User: My target is Ssed_3490, a UPF0250 protein from Gammaproteobacteria. The site spans its N-terminal loops and short helix, neighbouring strands and part of a later helix. The binder is an antibody Fv.

Target: MLDTKFDELMEFPCAFPYKVVGDASSTLADRVVEVVQRHVPGDYAPTSKTSSKGTYNSITIRVTVQSKEQVETLYTELAAIEGVKRVL

Starting Fv: VH: QVQLVQSGAEVKKPGASVKVSCKASGYTLTKKTIHWVRQAPGQGLEWMGRIKFKKGKTKYAPRLQDRVTMTRDTSTSTVYMELSSLRSEDTAVYYCARDDESPMGYWGQGTTVTVSS VL: DVVMTQSPLSLPVTLGQPASISCKSSQSLEVPFGPTFFNWFQQRPGQSPRRLIYWELWQASGVPDRFSGSGSGTDFTLKISRVEAEDVGVYYCMQAYGYPLTFGQGTRLEIK

Model: All structures and binding outcomes here are computed from models, not measured. H: and L: mark heavy- and light-chain residues, numbered sequentially along each chain; target residues have no prefix. Each mutant is built on and compared with the reference, the best design so far.

User: Take histidine, aspartate, tyrosine and glutamine in place of L:Glu30, L:Phe33, L:Gly34 and L:Pro35, respectively. L:Phe33 rests against Glu72, Tyr75 and Thr76, and L:Pro35 against Phe6 and Phe16. What's the binding verdict?

Model: Unfavorable: weaker predicted binding, with no reliable pose. Polar side chains may suit this aromatic patch poorly, but no substitution is isolated.

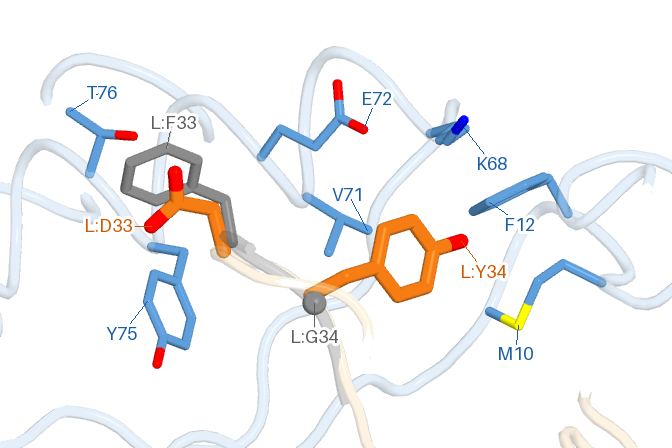
Tyrosine at L:34 and aspartate at L:33 near Glu72 and Tyr75, with old side chains gray, new ones orange and target residues blue. Only one of the repeated predictions is pictured each time, with dashes for its possible hydrogen bonds; the text counts only contacts that most of the models share.

User: Does binding get worse or better with tryptophans in place of L:Phe33 and L:Gly98, and leucines in place of L:Phe37 and L:Tyr99? The latter two touch Phe6 and Glu8, respectively.

Model: Much worse, the prediction says. The pose is uncertain; redistributing so much bulk may spoil the fit.

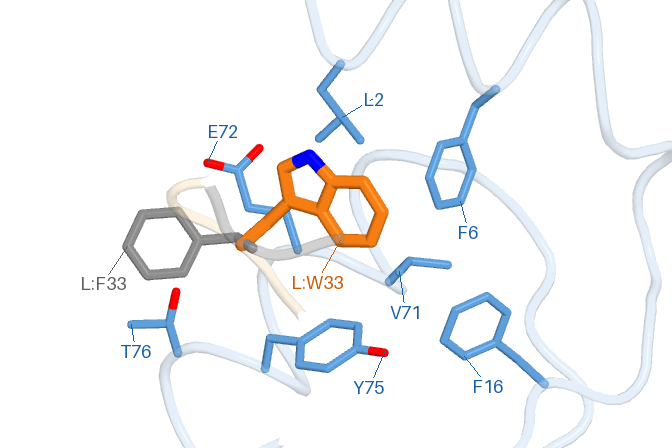
Tryptophan at L:33 near Glu72, Tyr75 and Thr76.

User: Consider aspartate, isoleucine, alanine and phenylalanine in place of H:Pro103, L:Val31, L:Glu56 and L:Trp58. The proline grazes Leu9; the tryptophan covers Pro17, Tyr18, Lys19 and Thr60. Is affinity lost?

Model: Yes, predicted affinity is lost. A charge beside Leu9 could be costly, though no dependable pose shows this.

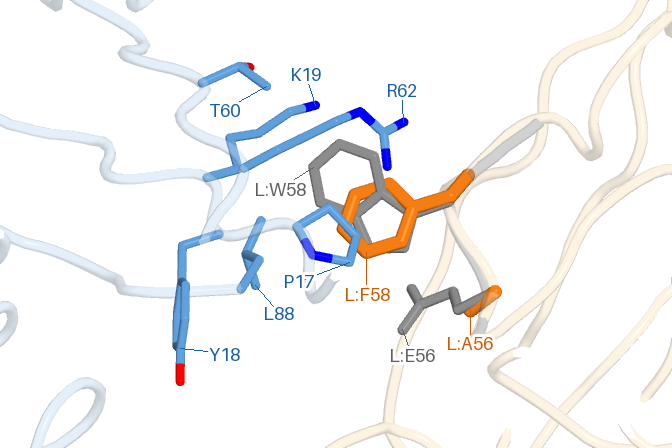
Phenylalanine at L:58 and alanine at L:56, overlaid on the reference pose near Pro17 and Lys19.

User: What's the verdict on aspartate in place of L:Gly34, which brushes Phe6 and Tyr75, plus phenylalanine in place of L:Tyr99, which meets Glu8?

Model: Unfavorable: far weaker modelled binding, without a settled pose. The glycine's aromatic surroundings may reject a side chain, especially a charged one.

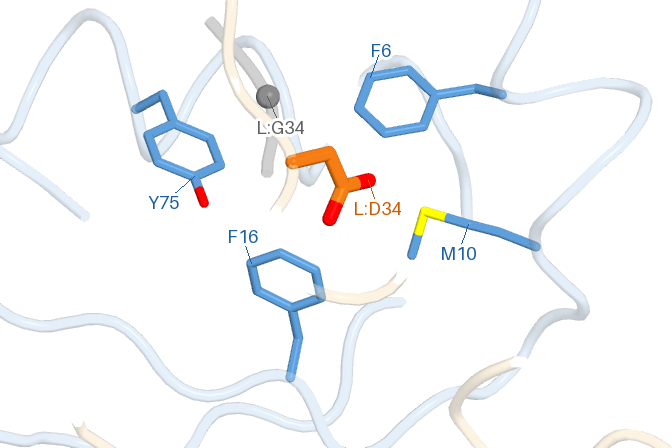
Aspartate at L:34, overlaid on the reference pose near Phe6 and Tyr75.

User: Is binding worse or better with arginine in place of H:Lys32, which grazes Glu11, and isoleucine in place of H:Met104, which lacks steady target contact?

Model: Better, by prediction, so this becomes the reference. Neither position gains contacts, suggesting an indirect effect. H:Lys52 forms a salt bridge with Glu11, H:Pro103 meets Met10, and L:Val31 meets Leu2. H:Asp99 no longer crowds the like-charged Glu11, although H:Thr33 loses its backbone hydrogen bond there.

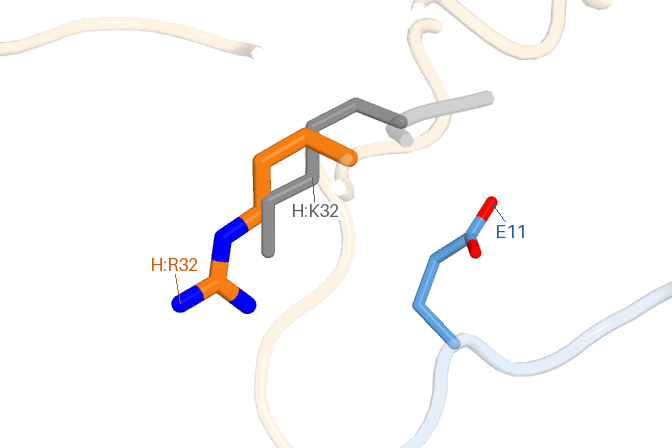
Arginine at H:32 near Glu11.

User: L:Trp55 lies against Phe6, Met10 and Phe16. Does valine in its place lose affinity?

Model: Yes, predicted affinity falls sharply, and the pose becomes unreliable. Valine is probably too small to cover this hydrophobic cluster as an aromatic ring can.

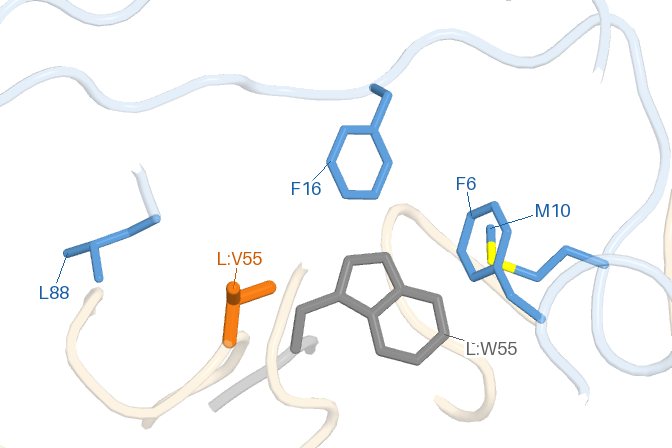
Valine at L:55 near Phe6, Met10 and Phe16.

User: Take serine, glycine, asparagine and isoleucine in place of H:Arg50, L:Ala96, L:Tyr99 and L:Leu101. The tyrosine contacts Lys5 and Leu9 and hydrogen-bonds to Glu8's backbone; the others skim Glu8 or Leu9. What's the verdict?

Model: Unfavorable: much weaker computed binding. No clear pose emerges, perhaps because the short helix loses the ring it rests against.

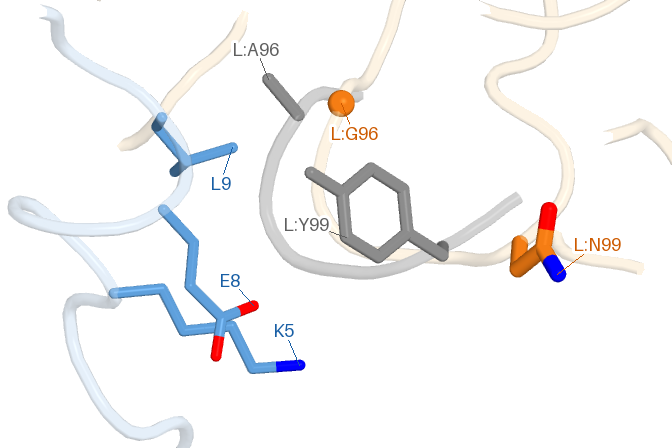
Asparagine at L:99 and glycine at L:96 near Lys5, Glu8 and Leu9.

User: Now arginine, histidine, methionine and valine in place of H:Lys52, L:Gly34, L:Trp55 and L:Leu101. The lysine holds Glu8 and Glu11, and the tryptophan covers the hydrophobic cluster. Worse or better?

Model: Far worse, as modelled. Arginine keeps the charge and methionine stays hydrophobic, so shape may matter, but there is no trustworthy pose to check.

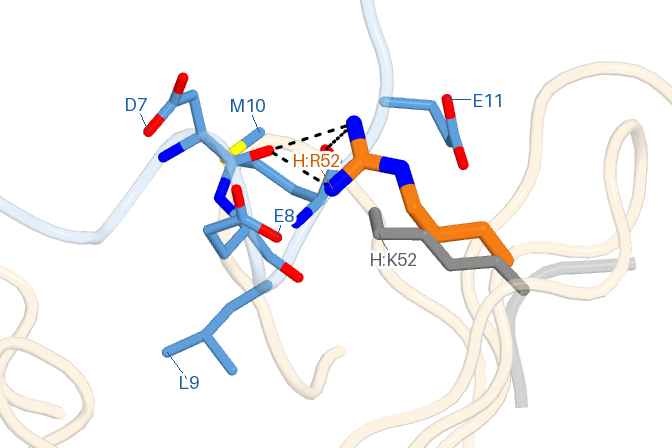
Arginine at H:52 near Asp7, Glu8 and Glu11.

User: Is affinity lost with aspartate, tyrosine, leucine and methionine in place of H:Glu101, L:Gly34, L:Tyr54 and L:Trp55? The glutamate makes a salt bridge with Arg62, and L:Tyr54 hydrogen-bonds to it.

Model: Yes, a large loss is predicted, with the pose unresolved. A shorter acid and a missing hydroxyl could release Arg62, though the other substitutions may contribute.

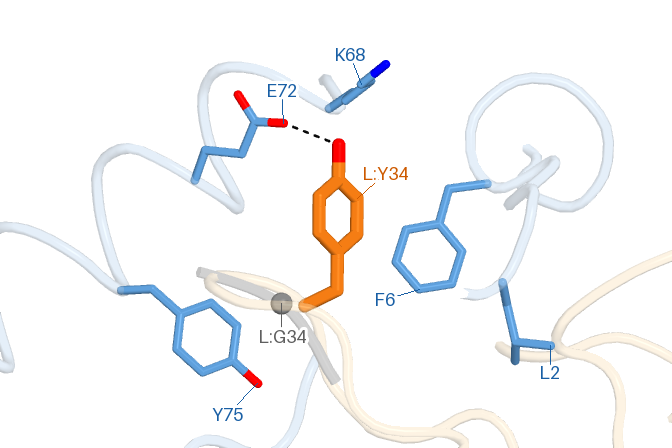
Tyrosine at L:34 near Leu2, Glu72 and Tyr75.

User: What's the verdict on threonine in place of H:Pro103, which contacts Leu9 and Met10, with phenylalanine in place of L:Trp58, which covers Pro17 through Lys19?

Model: Unfavorable: far weaker expected binding. There are no reliable contacts to explain it or to separate the substitutions.

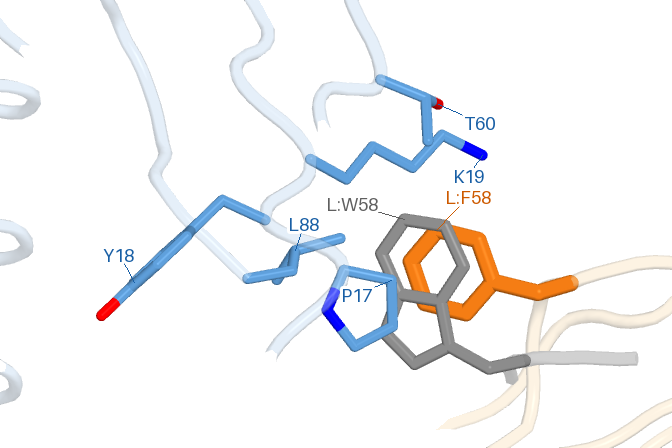
Phenylalanine at L:58 near Pro17, Tyr18 and Lys19.

User: Does binding worsen or improve with glycine in place of H:Ser102, which brushes Met10, and asparagine in place of L:Tyr97, which leans on Thr4?

Model: It is predicted to worsen greatly, leaving no definite pose. A floppier heavy-chain loop or lost packing against Thr4 could be responsible.

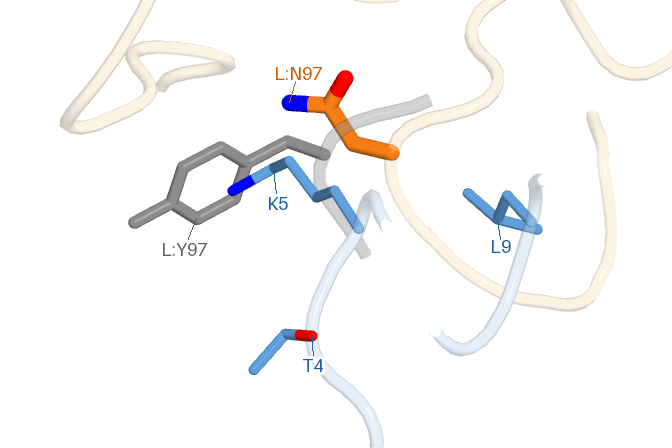
Asparagine at L:97 near Thr4, Lys5 and Leu9.

User: Consider valine in place of H:Lys31, leucines in place of H:Glu101 and L:Phe37, and phenylalanine in place of L:Trp58. The glutamate engages Ala15 and Arg62; L:Phe37 touches Thr4 and Phe6. Does this mutant lose affinity?

Model: Yes, computed affinity drops steeply. Leucine cannot keep the Arg62 salt bridge, one possible cause, but the pose is uncertain.

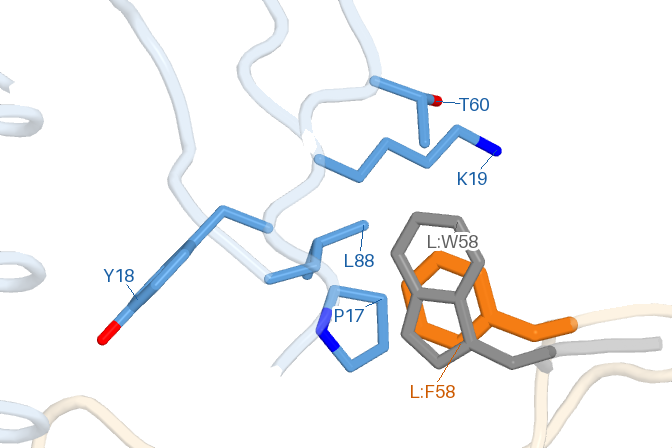
Phenylalanine at L:58 near Pro17, Thr60 and Leu88.

User: What's the verdict on threonine in place of H:Pro103, beside Leu9 and Met10, plus asparagine in place of L:Phe33, against Glu72, Tyr75 and Thr76?

Model: Unfavorable: weaker predicted binding. Threonine only grazes Leu9, asparagine keeps Glu72 and Tyr75, and H:Glu101 loses Ala15 and Arg62. Proline may brace the loop carrying that glutamate.

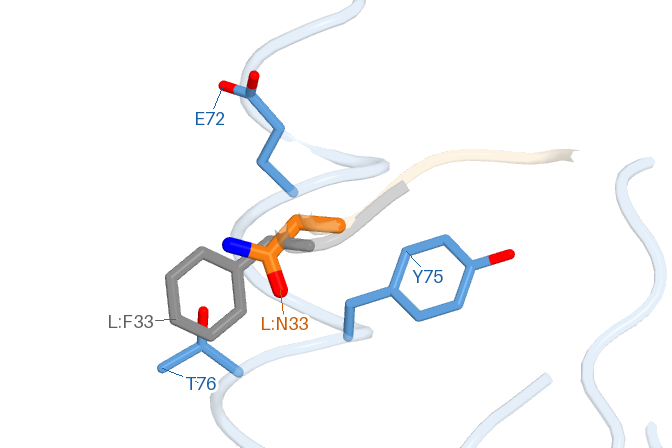
Asparagine at L:33 near Glu72, Tyr75 and Thr76.

User: Is binding worse or better with just phenylalanine in place of L:Tyr99, which contacts Lys5, Leu9 and Glu8's backbone?

Model: Better, the prediction says, making this the reference. The ring nestles against Lys5, Glu8 and Leu9. Glu8's backbone trades its bonds to the tyrosine and H:Lys52 for one to H:Arg50, and H:His35 bonds to Leu9's backbone. Removing the hydroxyl may let the helix settle. This also points to aspartate at L:34 as the earlier pair's liability, although the reference differs.

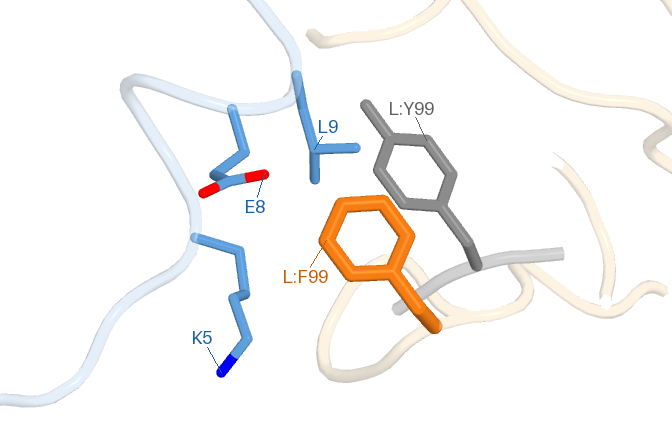
Phenylalanine at L:99 near Lys5, Glu8 and Leu9.

User: Take serine, asparagine, tyrosine and phenylalanine in place of H:Thr33, L:Phe33, L:Trp55 and L:Trp58. The threonine touches Leu9 and bonds to Glu11, L:Phe33 meets Leu2, Tyr75 and Thr76, and the tryptophans cover the hydrophobic cluster and adjoining strand. Is affinity lost?

Model: No, it gains predicted affinity and becomes the reference. H:Ser33 bonds to Leu9's backbone, L:Asn33 keeps Tyr75, L:Tyr55 meets Phe16 and Pro17, and L:Phe58 covers Pro17 through Lys19 plus Leu88. H:Arg32 now bonds to Pro13's backbone and H:Phe53's backbone to Glu11, while H:Lys52 loses its salt bridge. Smaller side chains may allow closer seating together, but none earns individual credit.

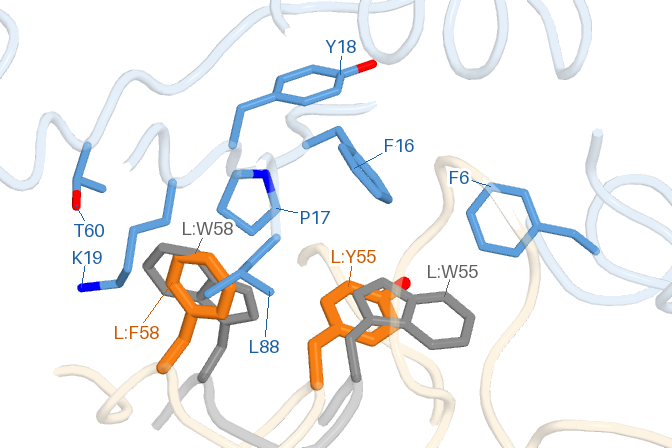
Phenylalanine at L:58 and tyrosine at L:55 near Phe16, Pro17, Lys19 and Leu88.

User: What's the verdict on tyrosine in place of L:Gly34, which skims Leu2 and Tyr75, with asparagine in place of L:Phe99, which contacts Lys5, Glu8 and Leu9?

Model: Unfavorable: far weaker modelled binding. Tyrosine reaches Thr4 and hydrogen-bonds to Glu72, but asparagine has no lasting contact, and the H:Arg32 and H:Phe53 bonds disappear. Those losses probably outweigh the gains.

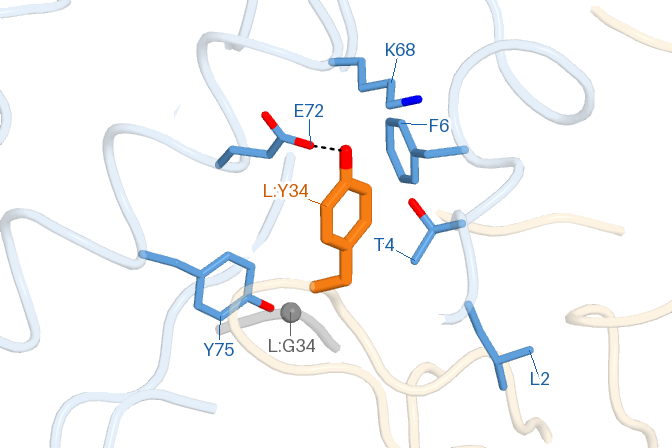
Tyrosine at L:34 near Thr4, Glu72 and Tyr75.

User: Which design is best overall?

Model: The current reference, predicted to bind far better than the start, with a confidently modelled interface. It carries H:Arg32, H:Ser33, H:Ile104, L:Asn33, L:Tyr55, L:Phe58 and L:Phe99.

Final Fv: VH: QVQLVQSGAEVKKPGASVKVSCKASGYTLTKRSIHWVRQAPGQGLEWMGRIKFKKGKTKYAPRLQDRVTMTRDTSTSTVYMELSSLRSEDTAVYYCARDDESPIGYWGQGTTVTVSS VL: DVVMTQSPLSLPVTLGQPASISCKSSQSLEVPNGPTFFNWFQQRPGQSPRRLIYYELFQASGVPDRFSGSGSGTDFTLKISRVEAEDVGVYYCMQAYGFPLTFGQGTRLEIK

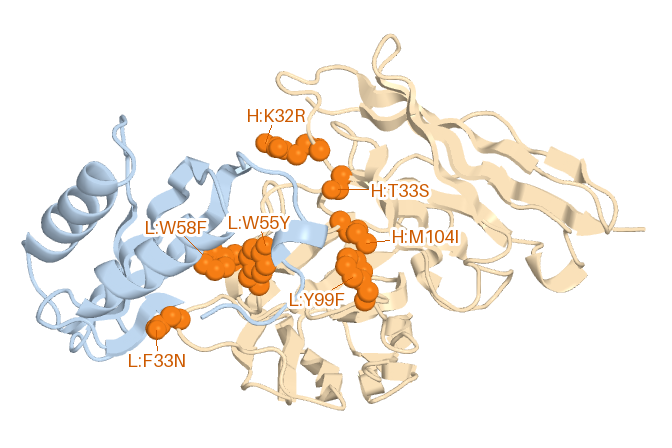
The final complex, with the target pale blue, the binder pale orange and changed side chains as orange spheres.

User: What does this target want from a binder?

Model: The predictions favor light-chain aromatics: phenylalanine at L:99 against the short helix, L:Phe37 on Phe6, and rings at L:55 and L:58 along Phe16 through Lys19, not necessarily tryptophans. They favor polar heavy-chain residues at H:32, H:33, H:50 and H:52 bonding to the target backbone from Asp7 to Pro13. H:Pro103 covers Leu9 and Met10, while H:Glu101 and L:Tyr54 hold Arg62.

They disfavor losing the ring at L:55 or L:99 and replacing L:Gly34, H:Glu101 or H:Pro103, though among these only valine at L:55 is tested alone. Context matters too: L:Asn33 and L:Phe58 appear both in mutants predicted to bind more weakly and in the best design.